The target was a response regulator from Verrucomicrobium.

Target sequence: MKPVTPKDSLRIFIVEDHEAILKMLSGYLRARGHTVVSACDIGNARQSFPGGQWDLLICDKHLPDGDGWELLLEPTQVPEPPYRVAMSGAATDRDVETALIDGCHHLPKPFGIEQIDAIVKAATHRRAGLACGIPRSENV

Starting minibinder: SLEREIDELENRAEEAGEEAQELQREVRDNPELHERVQEAELRILRLMFEIYQLRMLAERDPEGARRYRRELERAVEEAEERLREIRAAA

All structures and binding effects described here were computed, not measured, and however plausible, they remain predictions.

## Variant 1: positions 42, 49 and 52

Changing binder leucine 42 to methionine, phenylalanine 49 to leucine and tyrosine 52 to leucine made predicted binding much weaker. All sat on the binder's second helix, where Leu42 had touched target Ala31, Phe49 had nestled among Met24, Tyr28, Phe111 and Ile113, and Tyr52 had covered Ile21 and Pro110. No reliable complex emerged, perhaps because leucines filled this hydrophobic surface less well than rings.

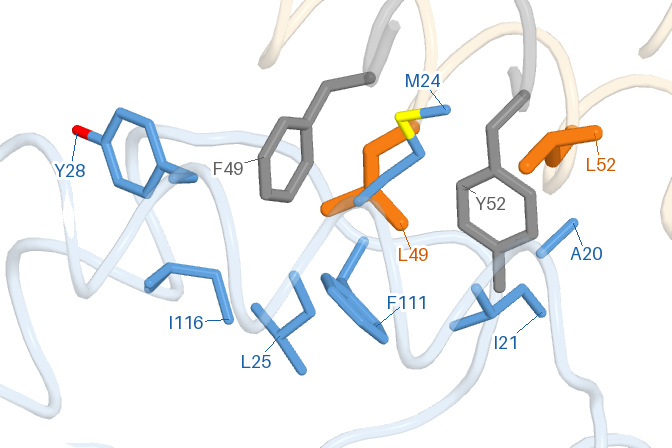
Phenylalanine 49 and tyrosine 52 to leucine, with old side chains gray, new ones orange and target residues, including Met24 and Phe111, blue. Throughout, dashed lines are the polar contacts of just the one model drawn; the description keeps to bonds found in a majority of the models.

## Variant 2: position 34

Binder histidine 34 to phenylalanine, on the second helix, left the ranking essentially unchanged. Neither side chain touched the target consistently, and the starting design remained the incumbent.

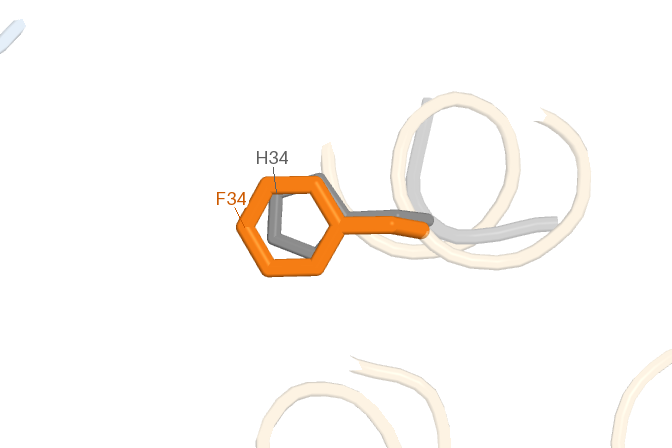
Histidine 34 to phenylalanine, with no target residue near enough to draw.

## Variant 3: positions 46, 49 and 52

With binder arginine 46 to phenylalanine, phenylalanine 49 to tryptophan and tyrosine 52 to tryptophan, the design ranked far lower. Arg46, also on the second helix, had touched target Ile113 and formed a salt bridge with Glu114. Losing that charge or crowding the surface with larger rings might explain why no dependable pose was found.

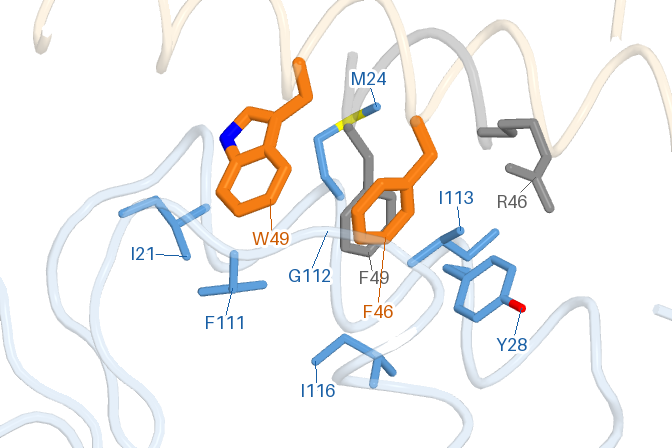
Phenylalanine 49 to tryptophan and arginine 46 to phenylalanine, near target Tyr28 and Ile113.

## Variant 4: positions 46, 48 and 52

Binder arginine 46 to aspartate, methionine 48 to tryptophan and tyrosine 52 to arginine were together predicted to be severely damaging. Met48 had only grazed target Met24. The docking became uncertain, but Asp46 could have repelled target Glu114, and Arg52 would have brought charge onto a nonpolar patch.

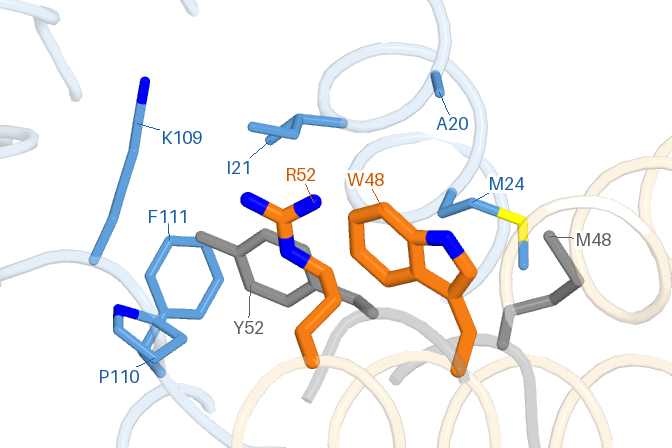
Tyrosine 52 to arginine and methionine 48 to tryptophan, near target Ile21, Met24 and Pro110.

## Variant 5: positions 45, 49 and 52

For binder leucine 45 to methionine, phenylalanine 49 to tryptophan and tyrosine 52 to asparagine, the predicted effect was strongly negative. Leu45 had rested against Gly27 and Tyr28 on a target helix. With neighboring hydrophobic contacts altered together and no trustworthy pose, no single substitution could be blamed.

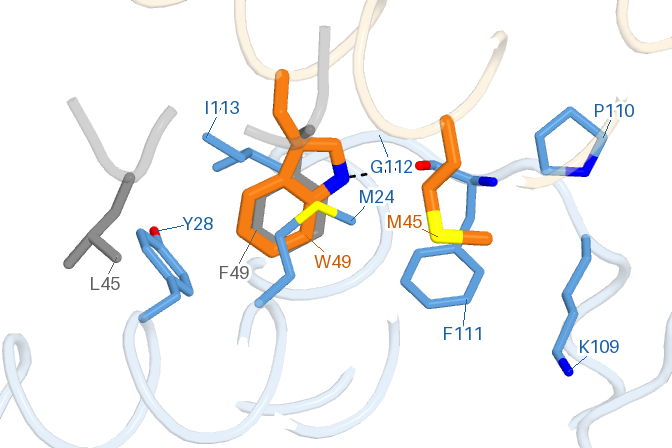
Phenylalanine 49 to tryptophan and leucine 45 to methionine, near target Met24 and Tyr28.

## Variant 6: position 56

Binder methionine 56 to glutamate strengthened predicted binding, and this variant became the incumbent. Both side chains, further along the second helix, lay against Pro110 in a target loop. A salt bridge appeared elsewhere, between binder Glu35 and target Lys2, but the local contacts did not explain the gain.

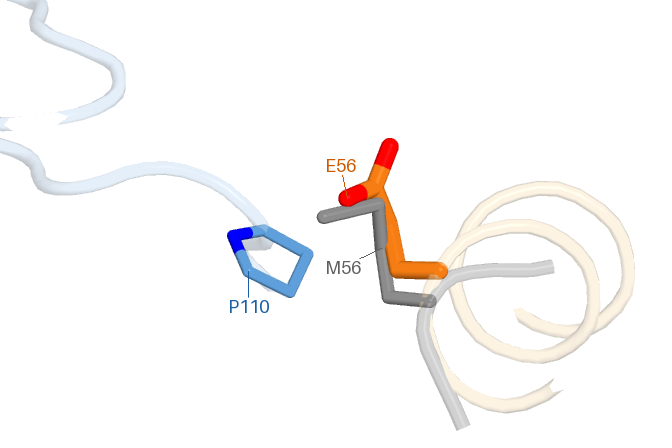
Methionine 56 to glutamate, beside target Pro110.

## Variant 7: position 53

Binder glutamine 53 to asparagine ranked far below the incumbent. Gln53 had merely brushed target Phe111 and Gly112, yet shortening it by one carbon left no credible complex. Asparagine suits helices less well, which may have mattered, since such light contacts hardly accounted for the loss.

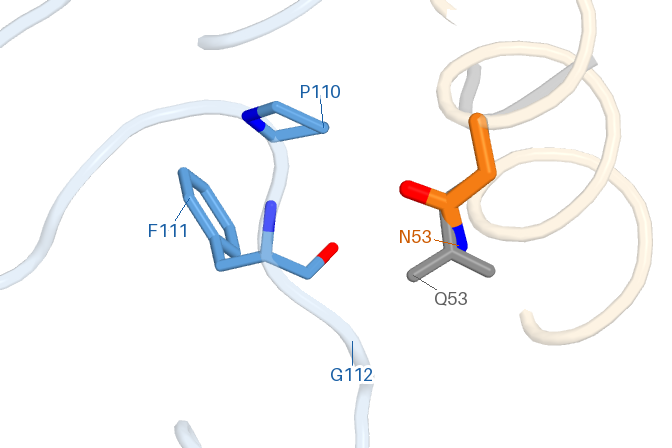
Glutamine 53 to asparagine, near target Pro110, Phe111 and Gly112.

## Variant 8: positions 41, 49 and 52

Predicted binding was much weaker after changing binder glutamate 41 to isoleucine, phenylalanine 49 to alanine and tyrosine 52 to leucine. Glu41 had made no lasting target contact. The variant could not be placed reliably, plausibly because the smaller replacements for the rings left target Met24 and Phe111 poorly covered.

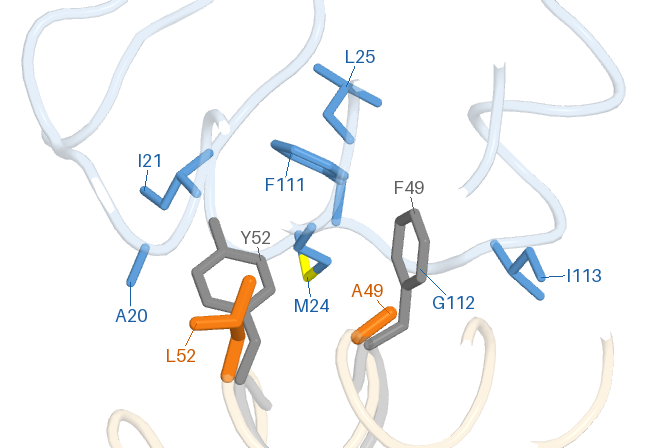
Phenylalanine 49 to alanine and tyrosine 52 to leucine, laid onto the earlier pose near target Met24 and Phe111.

## Variant 9: positions 35, 42 and 46

Combining binder glutamate 35 to arginine, leucine 42 to asparagine and arginine 46 to asparagine had a strongly negative predicted effect. The charge reversal removed the salt bridge to target Lys2, and polar Asn42 lost leucine's contacts with Met1, Tyr28, Ala31 and Arg32. Asn46 still touched target Ile113, but the pose shifted and binder Tyr52 left Ile21 and Pro110.

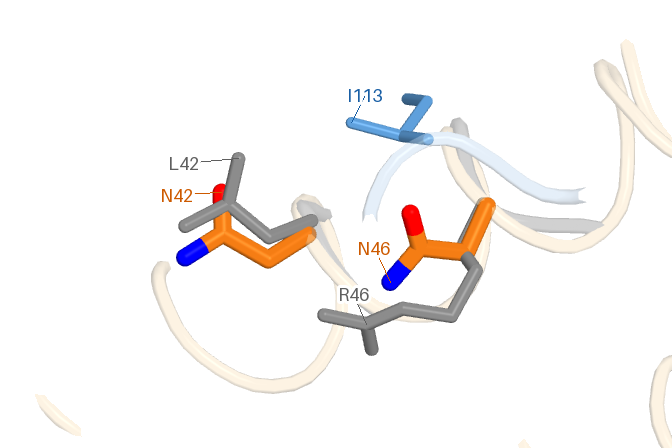
Leucine 42 and arginine 46 to asparagine, near target Ile113, with the old binder laid onto the new pose.

## Variant 10: positions 45, 48 and 56

Binder leucine 45 to tyrosine, methionine 48 to leucine and glutamate 56 to tyrosine ranked far higher, and all were carried forward. Tyr45 kept target Gly27 and Tyr28 and also reached Ala31, while Leu48 still only grazed Met24 and Tyr56 lay against Pro110. Binder Glu41 gained contact with Ala31, and Arg46 regained its salt bridge to Glu114. Flat rings may have suited the exposed glycine and proline surfaces, though no substitution was tested alone.

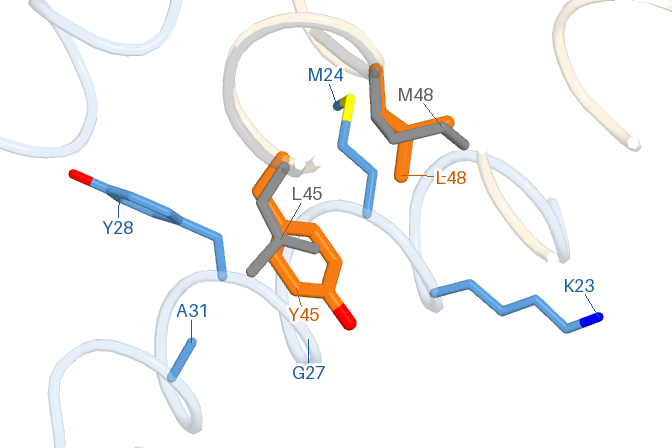
Leucine 45 to tyrosine and methionine 48 to leucine, near target Met24, Gly27, Tyr28 and Ala31.

## Variant 11: position 49

On its own, binder phenylalanine 49 to methionine was predicted to be damaging. Met49 retained target Met24, Tyr28 and Ile113 but lost Phe111, Gly112 and Ile116, and binder Arg46 lost its salt bridge. Hydrophobicity alone apparently did not suffice without a hold on the target's Phe111 loop.

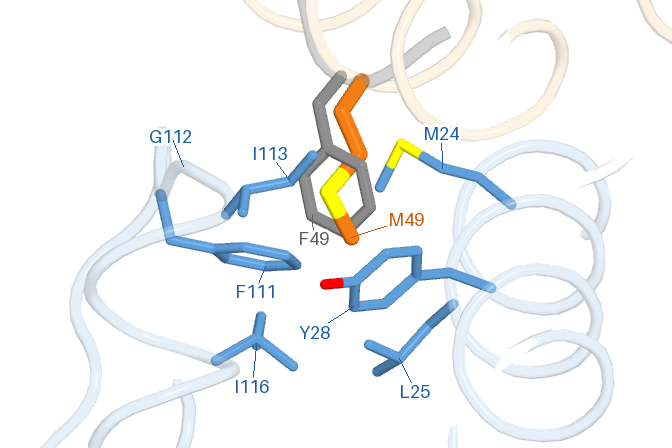
Phenylalanine 49 to methionine, among target Met24, Tyr28, Phe111 and Ile113.

## Variant 12: position 49

Binder phenylalanine 49 to asparagine was predicted to be tolerated, ranking about level with the incumbent, which stayed. Asn49 gave up target Tyr28 and Ile116 but still touched Met24, Gly112 and Ile113, and hydrogen-bonded to the backbone of Phe111 and Ile113. Those bonds, which methionine did not make, probably compensated for the missing ring.

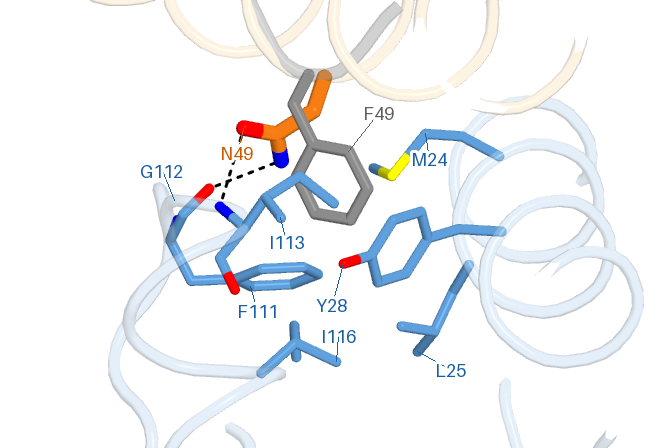
Phenylalanine 49 to asparagine, among target Met24, Phe111, Gly112 and Ile113.

## Variant 13: position 42

Changing binder leucine 42 to lysine weakened predicted binding. Lys42 kept only target Met1, losing Tyr28, Ala31 and Arg32. A positive charge probably fitted poorly on this partly nonpolar patch near Arg32, and a new hydrogen bond from binder Tyr45 to the target Gly27 backbone did not offset the loss.

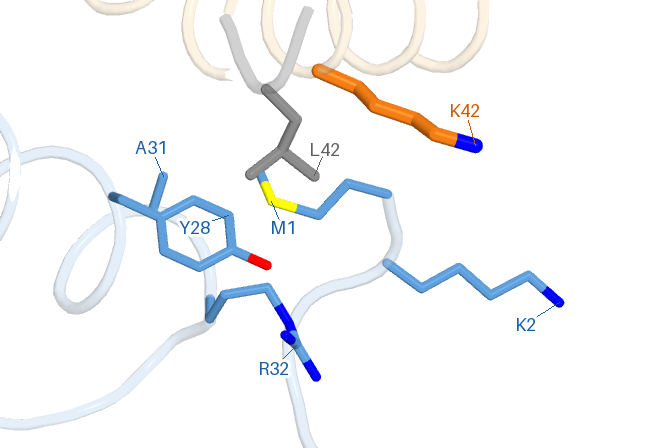
Leucine 42 to lysine, near target Met1, Tyr28, Ala31 and Arg32.

## Variant 14: positions 17, 34 and 52

Binder glycine 17 to valine, histidine 34 to phenylalanine and tyrosine 52 to phenylalanine were jointly predicted to be advantageous, giving a new incumbent. Phe52 kept target Ile21, Met24, Pro110 and Phe111 and added Lys109, while binder Leu48 and Gln53 settled against Met24 and Pro110, respectively. Positions 17 and 34 made no stable target contact before or after. Dropping the hydroxyl may have suited the nonpolar site, but Val17 could also have steadied the first helix.

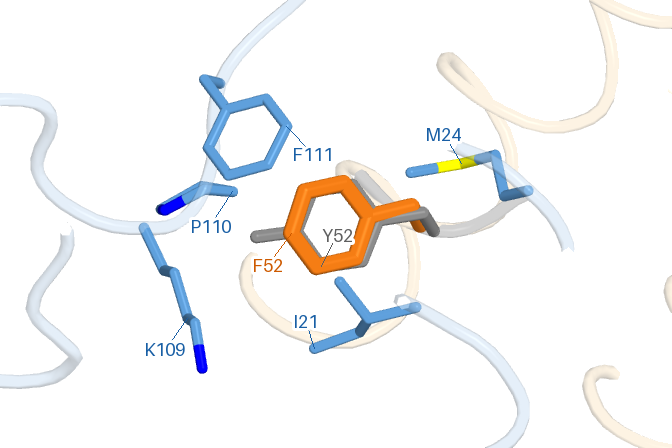
Tyrosine 52 to phenylalanine, among target Ile21, Met24, Lys109, Pro110 and Phe111.

## Variant 15: positions 42, 46 and 56

The design ranked far lower with binder leucine 42 to alanine, arginine 46 to glutamine and tyrosine 56 to leucine. Ala42 scarcely reached leucine's partners, target Tyr28, Ala31 and Arg32. Gln46 kept Ile113 but lost the Glu114 salt bridge, and Leu56 left Lys109 and only skimmed Pro110. These losses around the interface's rim probably added up.

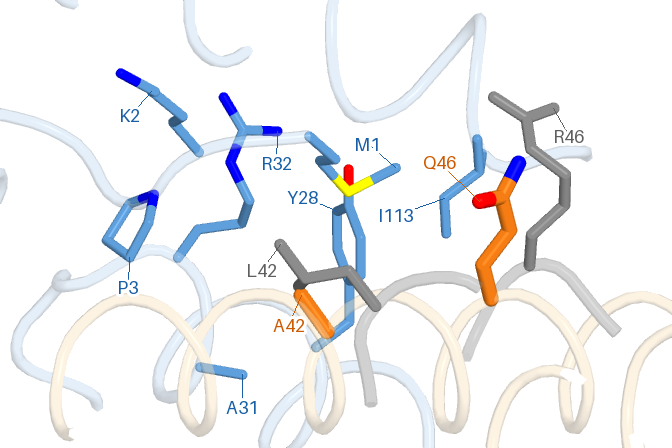
Leucine 42 to alanine and arginine 46 to glutamine, near target Tyr28, Ala31, Arg32 and Ile113.

## Variant 16: position 14

Binder glutamate 14 to tyrosine, on the first helix, had a roughly neutral predicted effect and was not kept. A salt bridge to target Lys23 gave way to packing against that lysine and a hydrogen bond to the Met24 backbone, apparently an even trade.

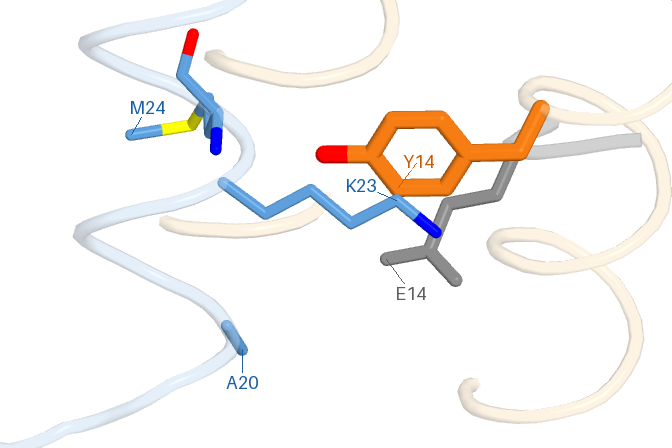
Glutamate 14 to tyrosine, near target Ala20, Lys23 and Met24.

## What the target wants

The best design was variant 14, which ranked far above the start and had a confidently predicted interface. It carried the substituted residues Val17, Phe34, Tyr45, Leu48, Phe52 and Tyr56.

Final sequence: SLEREIDELENRAEEAVEEAQELQREVRDNPELFERVQEAELRIYRLLFEIFQLRYLAERDPEGARRYRRELERAVEEAEERLREIRAAA

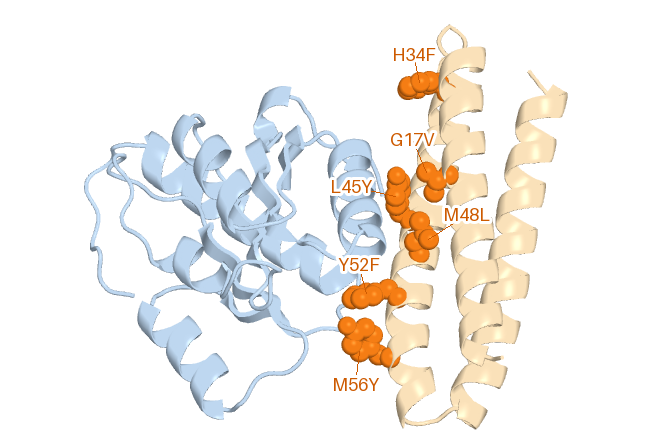
The final complex, with the target pale blue, the binder pale orange and side chains that differ from the start as orange spheres.

The predictions favored a binder helix presenting an aromatic face: Tyr45 over target Gly27 and Tyr28, Phe49 between Met24 and the Phe111 loop, Phe52 against Ile21 and Pro110, and Tyr56 beside Lys109 and Pro110. At position 49, asparagine bonded to the loop backbone was a comparable alternative. They also favored hydrophobic Leu42 against target Ala31 and the retention of Gln53. Complementary charges lined the edge, with binder Glu14, Glu35 and Arg46 facing target Lys23, Lys2 and Glu114, although Glu14 was replaceable by tyrosine.

The predictions argued against lysine at binder position 42, methionine at 49 and asparagine at 53. Combinations that shrank Leu42 while neutralizing Arg46, or replaced the rings at 49 and 52 together, also fared poorly.